# Design review: a nanobody against a Paenibacillus helix-turn-helix protein

The target was a helix-turn-helix protein from Paenibacillus, possibly one domain of a larger chain, and the binder was a 118-residue nanobody (VHH). All structures and binding effects described here were computed, and none was measured.

Target sequence: MTKDKNSTTTIDQDHPALLSAPIVLGRYLRKIREDKGYSYRQASDVTDISHSYIKNVENGIDPRSQKEIIIQTDKLQKFARGYEIPYETLLEKAGIVKKAQPEISDEERNVIFISRLEQLIEENSISILKLAKKTEISMEQITEILEGTAKASIEDIYSLAAALKVTPDYLAGYAADKKGFHPDTPELNELLSFINGAGVQLYGKPLSKEDKGKIIAAVKVIFSDASQRQMEEK

Starting design: QVQLVESGGGLVQPGGSLRLSCVDSRSILSGFVNNWYRQAPGKERELVAALRPRGRANYADSVKGRFTISRDNAKNTVYLQMRDLKPEDTAVYYCNLLDVDSPVLSPWGQGTQVTVSS

Co-folded model of the target and the binder:
Amino acid sequence: MTKDKNSTTTIDQDHPALLSAPIVLGRYLRKIREDKGYSYRQASDVTDISHSYIKNVENGIDPRSQKEIIIQTDKLQKFARGYEIPYETLLEKAGIVKKAQPEISDEERNVIFISRLEQLIEENSISILKLAKKTEISMEQITEILEGTAKASIEDIYSLAAALKVTPDYLAGYAADKKGFHPDTPELNELLSFINGAGVQLYGKPLSKEDKGKIIAAVKVIFSDASQRQMEEK
Amino acid sequence: QVQLVESGGGLVQPGGSLRLSCVDSRSILSGFVNNWYRQAPGKERELVAALRPRGRANYADSVKGRFTISRDNAKNTVYLQMRDLKPEDTAVYYCNLLDVDSPVLSPWGQGTQVTVSS
Repeated sequence: MTKDKNSTTTIDQDHPALLSAPIVLGRYLRKIREDKGYSYRQASDVTDISHSYIKNVENGIDPRSQKEIIIQTDKLQKFARGYEIPYETLLEKAGIVKKAQPEISDEERNVIFISRLEQLIEENSISILKLAKKTEISMEQITEILEGTAKASIEDIYSLAAALKVTPDYLAGYAADKKGFHPDTPELNELLSFINGAGVQLYGKPLSKEDKGKIIAAVKVIFSDASQRQMEEK
Repeated sequence: QVQLVESGGGLVQPGGSLRLSCVDSRSILSGFVNNWYRQAPGKERELVAALRPRGRANYADSVKGRFTISRDNAKNTVYLQMRDLKPEDTAVYYCNLLDVDSPVLSPWGQGTQVTVSS
């Protein structure tokens, strides 16, 4: 009898700790779809994601590049909404966050800000001179911000975001969606800035970075859901 | 999970050079910042260098002019070239991905030890 592989040395090759994040996410999403009894077309209907993309995500490999798929967060939000599962669970399965992982540091957020600023300048085909005129920020200051040698003030971020037609929350690295916290909701932007930047306390103690991150994520989910309902009612 | 493997650390004398490597054999890095961090004993982890998706880099003041981050797309490898090494550069060095879209970090690897001593 030659069952030694199965009985004496079997390693769980499917154990999540042994699989890459794209494979773990893909298997999780496949299980959800199959548990709900959805075909790929039915899954496409509830998620607003093409059925071919859903199949590729479930397999974890982009068939064109033959490399693992790095799923974008807008797609994760669509899966979460369509399959009615927590977005944070999908972030964990995707390997983007760890359970109990704190929010990113101020230094990392600043790198995101610079990266988004650089991308938006190119996308808008705007020169540094023209951007400086629109924002009343000197060309030198904008250049130093892009090089990482100066930090943008709150006022700089608001002016740059307006000139580049995105929310300050997106530009500053707090939001994933360019329009998820749109400009005509200044109260929400002020709330998010207050939570993240202030010495906000709970029971007399400052909130940890972890607790701030949880609150911000919850607010973003609630607001995204409300915005979606308003758009669907049109 | 995205898996990043750090290598190239070692023992070097002050003024010496090392090149660290971060290999990601299974992903395309569009939309990600490629980071190097270091953590000395008893200190907080610090961001040392960041390579933005468009190819420009940020450096910590303490390493600017001595360290260079670069990427070889054909090898799916990010490098940290360290020159003029000093004892204060002694640390475990980690690479990581920072998702520009969802502001989250990839999981941490084991790192690679760099020791600068006379």

Residues are numbered sequentially along each chain, without an antibody numbering scheme.

The starting design lay along a helical stretch of the target. Binder Val33 and Ala50 rested on target Val111, Leu98 and Pro103 on Ile112, and Val100 on Ser115 and Arg116. The binder's Tyr37 hydrogen-bonded to target Glu108, while its CDR2 arginines formed salt bridges: Arg52 and Arg56 with Glu118, and Arg54 with Glu122.

## CDR1 and CDR2

The first variant was p.Ser27Gly/p.Asn58Val. Binder Ser27, in CDR1, had no consistent contact, and Asn58, in CDR2, grazed target Val111, Ile114 and Gly148. The variant was predicted to bind less strongly than the start and was dropped. It could not be placed reliably on the target, and such faint original contacts do not explain the loss.

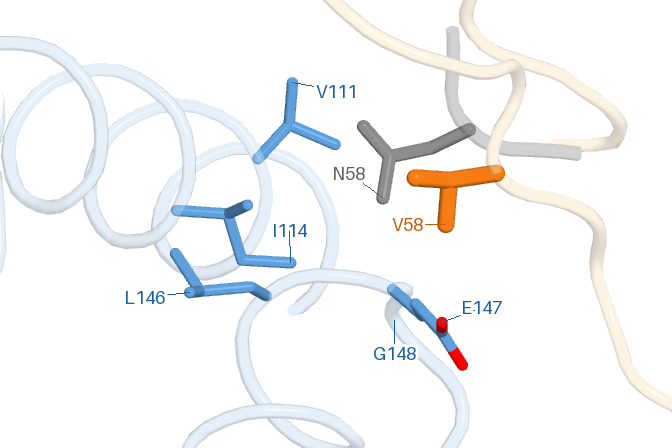
p.Asn58Val near target Val111, Ile114 and Gly148, with the old side chain gray, the new one orange and target residues blue. Here and below, any dashes link polar atoms that lie close in one sampled model; the discussion ignores those that don't recur across predictions.

In p.Phe32Ile/p.Arg54Ser, binder Phe32 had made no lasting contact, whereas Arg54 had lain against target Glu118 and paired with Glu122. The substitutions were predicted to benefit binding, and this became the best design so far. The pose shifted, Ile32 stayed clear of the target, and Ser54 hydrogen-bonded to Glu118. A short hydroxyl side chain may fit beside the other arginines better than another long cation, although Ile32 could have contributed indirectly.

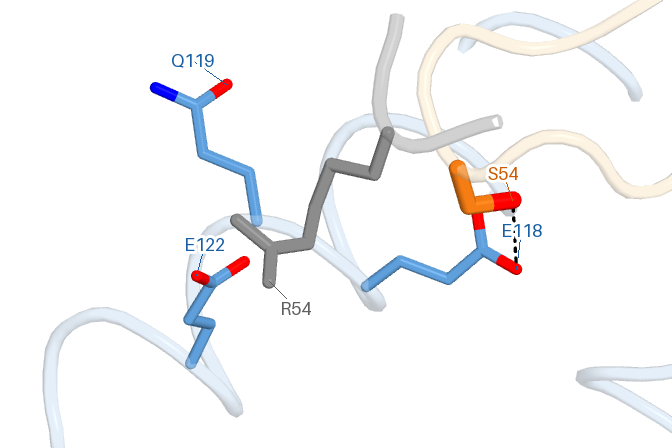
p.Arg54Ser beside target Glu118, Gln119 and Glu122.

Next, p.Ser54Ala/p.Arg56Lys replaced that serine and an arginine that now only brushed target Glu118, Leu146 and Glu147. The computed verdict was destabilizing for binding, so neither was kept. Ala54 touched Glu118 without a hydrogen bond, and Lys56 scarcely reached it. The missing hydroxyl is a plausible cause, though the lysine may share the blame.

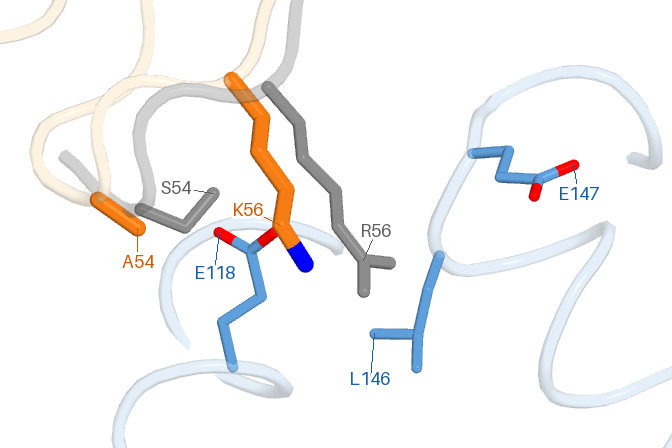
p.Ser54Ala/p.Arg56Lys with target Glu118, Leu146 and Glu147.

The p.Arg52Ile/p.Ser54Asn variant also changed the serine bonded to target Glu118. Binder Arg52 had lain across target Val111, Ile114 and Ser115, forming a salt bridge with Glu118 and a hydrogen bond to the Leu146 backbone. Judged against the best design so far, the pair greatly diminished predicted binding and was discarded. No dependable pose emerged. Isoleucine is greasy like the arginine stem, but cannot replace the bonds made by its charged tip.

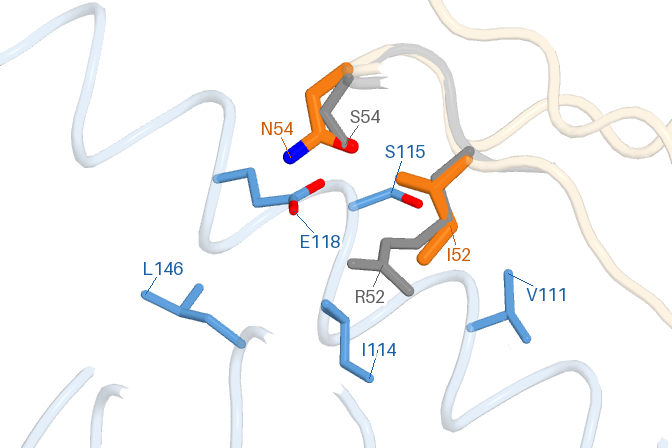
p.Arg52Ile/p.Ser54Asn laid onto the earlier design's pose, near target Val111, Ile114, Glu118 and Leu146.

## CDR3 and CDR2 along the helix

In CDR3, p.Asp99Glu/p.Leu105Ile changed an aspartate with no regular partner and a leucine resting on target Ile104 and Glu108. The variant probably bound about as strongly, by prediction, and was not adopted. Glu99 just reached target Ile112, while Ile105 met the leucine's partners only lightly. Both substitutions preserved side-chain character, which may be why little changed.

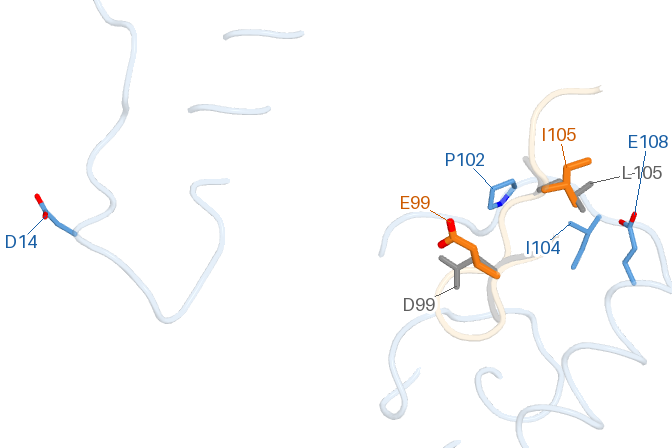
p.Asp99Glu/p.Leu105Ile with target Ile104 and Glu108.

Back in CDR2, p.Arg52Trp/p.Ser54Tyr put aromatic rings in place of the arginine and serine that bonded to target Glu118. This was predicted to be highly detrimental and was set aside. The binder had no credible placement. The rings removed a positive charge facing the glutamate and may also have crowded the site.

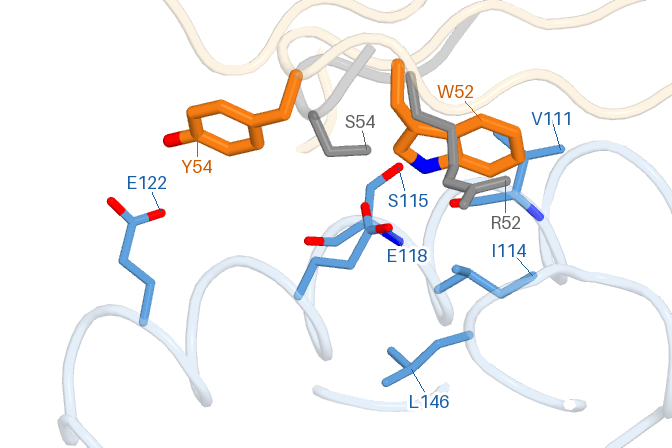
p.Arg52Trp/p.Ser54Tyr laid onto the earlier design's pose, near target Ile114, Ser115, Glu118 and Glu122.

The p.Arg52Thr/p.Ser54Asn variant gave the same Glu118 partners small polar replacements. The modelled verdict was strongly destabilizing, and it too was dropped. In a shifted pose, Thr52 hydrogen-bonded to target Glu118 and Asn54 leaned on it. Binder Arg56 settled against Glu118 and Leu146, and Asn58 left Val111 for the Glu147 backbone. These contacts apparently could not replace the arginine's reach and charge.

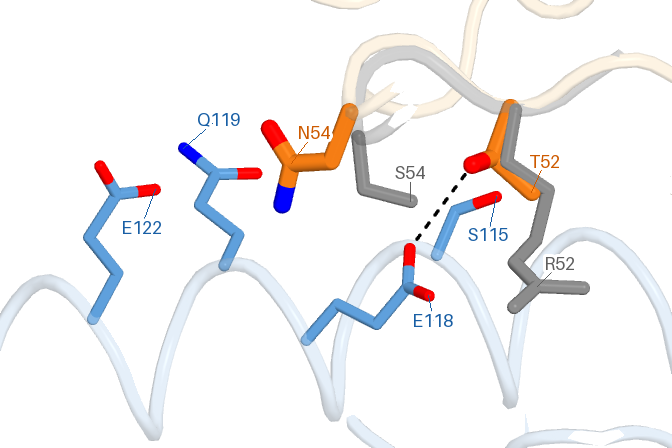
p.Arg52Thr/p.Ser54Asn near target Ser115, Glu118 and Glu122, with the old binder laid onto the new pose.

With p.Leu98Gly/p.Leu105Thr, the binder gave up leucines that had covered target Ile112 (Leu98) and Ile104 and Glu108 (Leu105). Predicted binding fell far below that of the best design so far, which stood. No trustworthy pose was found. Lost hydrophobic surface is the likely reason, and glycine may also have loosened CDR3.

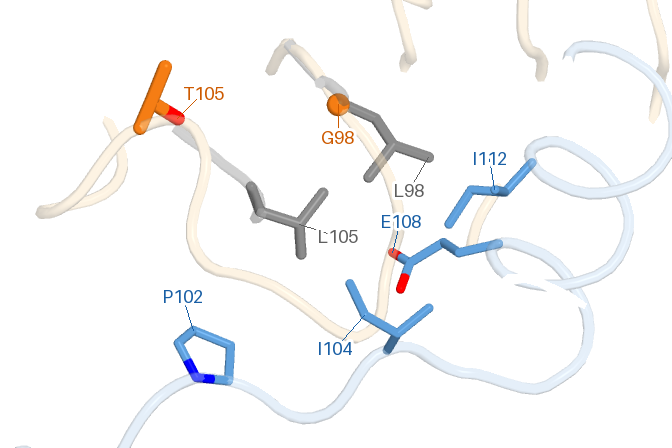
p.Leu98Gly/p.Leu105Thr laid onto the earlier design's pose, near target Ile104, Glu108 and Ile112.

The p.Arg52Tyr/p.Pro103Tyr variant replaced the arginine paired with target Glu118 and a CDR3 proline that touched Ile112. It was predicted to bind less strongly and was not kept. The pose moved, and Tyr52 still covered target Val111, Ile114 and Ser115 but lost the bonds to Glu118 and Leu146. Tyr103 reached beyond Ile112 to Gly173 and Tyr174, hydrogen-bonding to Arg116 and the Ala175 and Ala176 backbone. Binder Arg56 and Asn58 gained contact with Leu146, but Ala50 and Asn58 left Val111, and Asp101 lost its backbone bond to Arg116. The losses may have masked a useful extension at position 103.

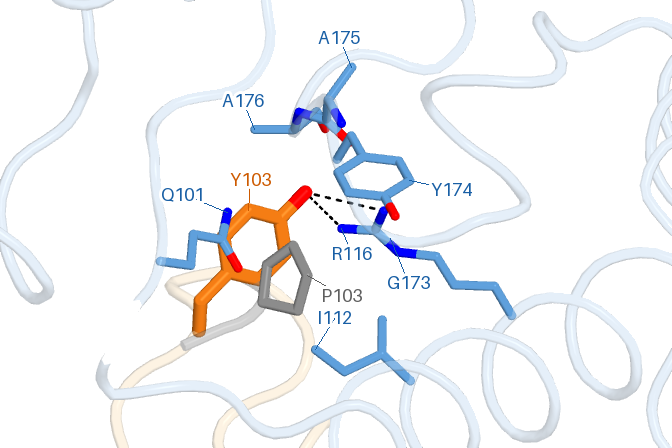
p.Pro103Tyr among target Ile112, Arg116 and the Gly173–Ala176 loop.

In p.Pro103Met/p.Leu105Phe, the proline on target Ile112 changed along with the leucine on Ile104 and Glu108. The pair was predicted to be beneficial and became the best design so far. With a shift in pose, Met103 contacted target Ile112, Arg116 and the Gly173–Ala176 loop, while Phe105 kept the leucine's partners. A long, flexible, nonpolar side chain probably filled space that proline could not reach, although methionine was never tested alone.

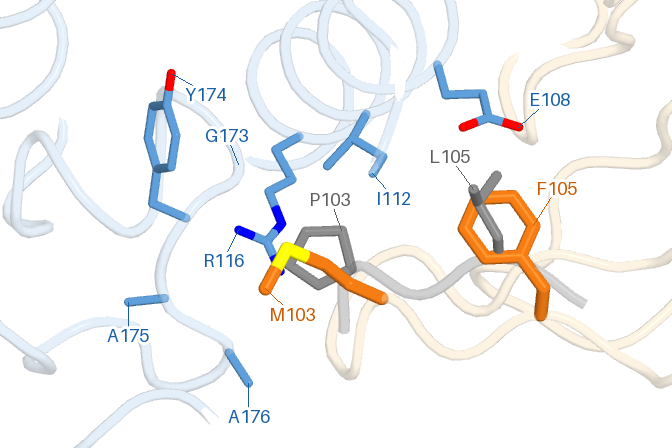
p.Pro103Met/p.Leu105Phe with target Glu108, Ile112, Arg116 and Tyr174.

Then came p.Arg52His/p.Val100Tyr. Binder Arg52 still bonded to target Glu118 and Leu146, and Val100 lay on Ser115 and Arg116, with a backbone bond to the latter. The computed effect was destabilizing, and both were rejected. In an altered pose, His52 hydrogen-bonded to Ser115 but made neither of the arginine's bonds, while Tyr100 retained the valine's contacts and added a hydrogen bond to Gln119. Binder Arg56 paired with Glu118, and Asn58 left Val111. Histidine, shorter and mostly neutral, seems to have been a poor stand-in even with Arg56 supplying a salt bridge.

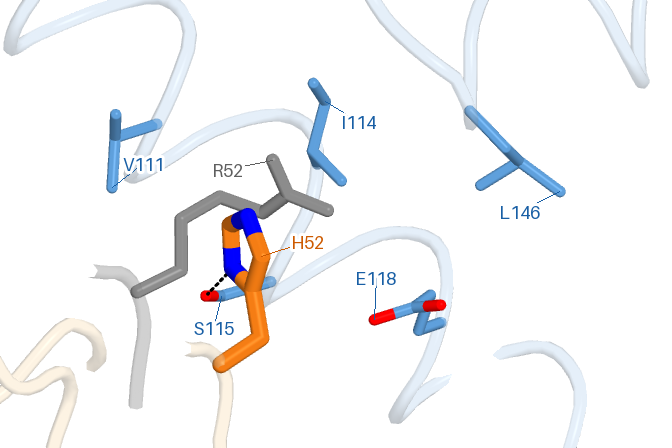
p.Arg52His beside target Ile114, Ser115, Glu118 and Leu146.

## CDR3 and the edges of the site

The p.Asp99Asn/p.Phe105Leu variant neutralized an aspartate lacking steady contacts and restored leucine where phenylalanine had touched target Ile104 and Glu108. It improved predicted binding and took over as the best design so far. Asn99 remained off the target, and Leu105 touched only Glu108. The pose shifted, however, bringing binder Gln1 against target Thr10 and Gln3 against Thr8, with a backbone-to-backbone bond between Val2 and Ile11. This strand-like pairing may account for the gain, but the local contacts do not show how either substitution encouraged it.

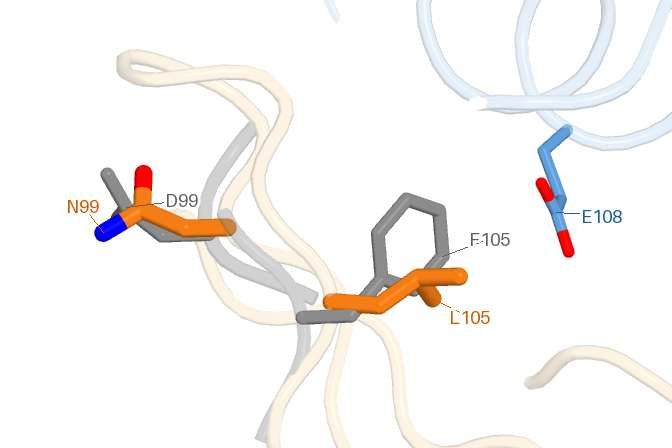
p.Asp99Asn/p.Phe105Leu near target Glu108, with the old binder laid onto the new pose.

In p.Ala50Val/p.Pro53Thr, binder Ala50 had sat on target Val111 and Pro53 had skimmed Ser115. The variant was expected to bind less strongly and was dropped. Val50 stayed on Val111 and Leu98 joined it, but Arg52 and Asn58 lost contact there, and Thr53 had no steady partner. Valine may have displaced its neighbours, or CDR2 may have missed the proline's rigidity.

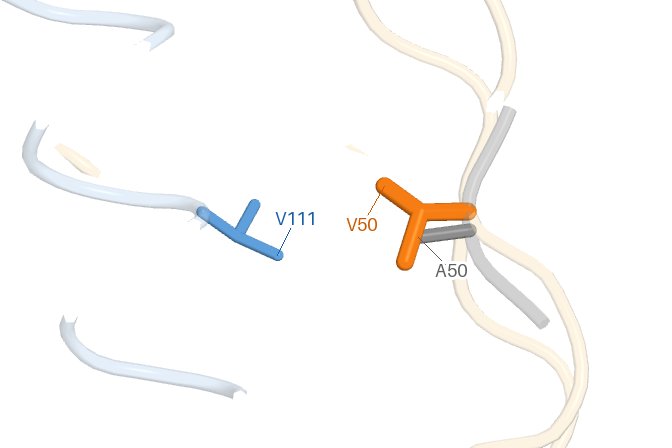
p.Ala50Val against target Val111.

The p.Ser54Thr/p.Pro107Ala variant changed the serine bonded to target Glu118 and a CDR3 proline resting on Ile11. It was predicted to be detrimental and was not carried forward. Thr54 preserved the hydrogen bond, but Ala107 no longer held Ile11. Binder Gln1, Leu4 and Val5 also lost their contacts with target Thr10, Thr9 and Asn6, respectively. This suggests that the proline supported the strand pairing, though an effect of threonine cannot be excluded.

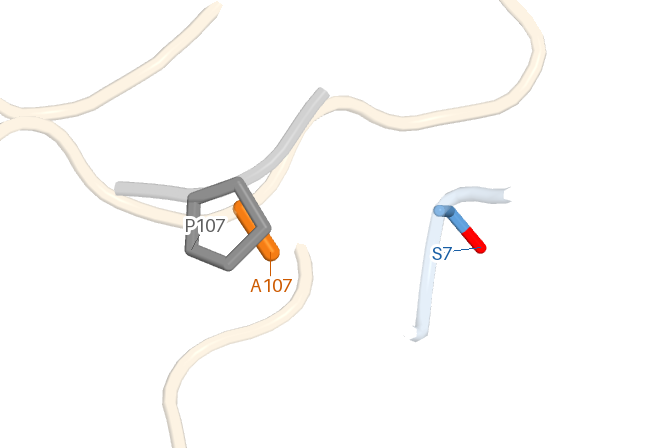
p.Pro107Ala with target Ser7, the old binder laid onto the new pose.

## The whole interface

The best design overall was p.Phe32Ile/p.Arg54Ser/p.Asp99Asn/p.Pro103Met, with position 105 back at leucine. Its interface was modelled with confidence, and it was predicted to bind far better than the start.

Final design: QVQLVESGGGLVQPGGSLRLSCVDSRSILSGIVNNWYRQAPGKERELVAALRPSGRANYADSVKGRFTISRDNAKNTVYLQMRDLKPEDTAVYYCNLLNVDSMVLSPWGQGTQVTVSS

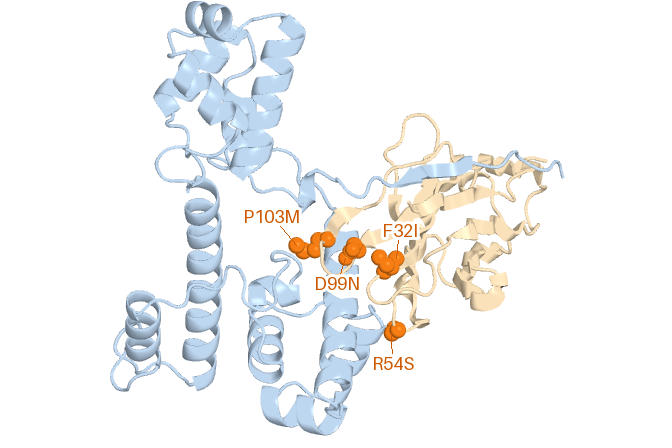
The final complex, with the target pale blue, the binder pale orange and side chains that differ from the start as orange spheres.

Because substitutions came in pairs, individual preferences remain inferences. The predictions most consistently favored arginine at binder position 52, whose stem covered target Val111, Ile114 and Ser115 while its tip bonded to Glu118 and Leu146. Every variant replacing it fared worse, whether with an aliphatic, aromatic or polar residue. Nearby, they favored serine at 54 and arginine at 56 facing Glu118, a small alanine at 50 on Val111, and Pro53 and Asn58 left alone.

In CDR3, the predictions favored leucines at 98 and 105 against target Ile112 and Glu108, and a long nonpolar residue at 103 reaching the Gly173–Ala176 loop. Neutral Asn99 accompanied a gain, and Pro107 covered target Ile11 beside the backbone pairing of binder residues 2–6 with target Ser7–Ile11. They argued against removing the charge at 52, enlarging position 50, or trimming the hydrophobic CDR3 side chains.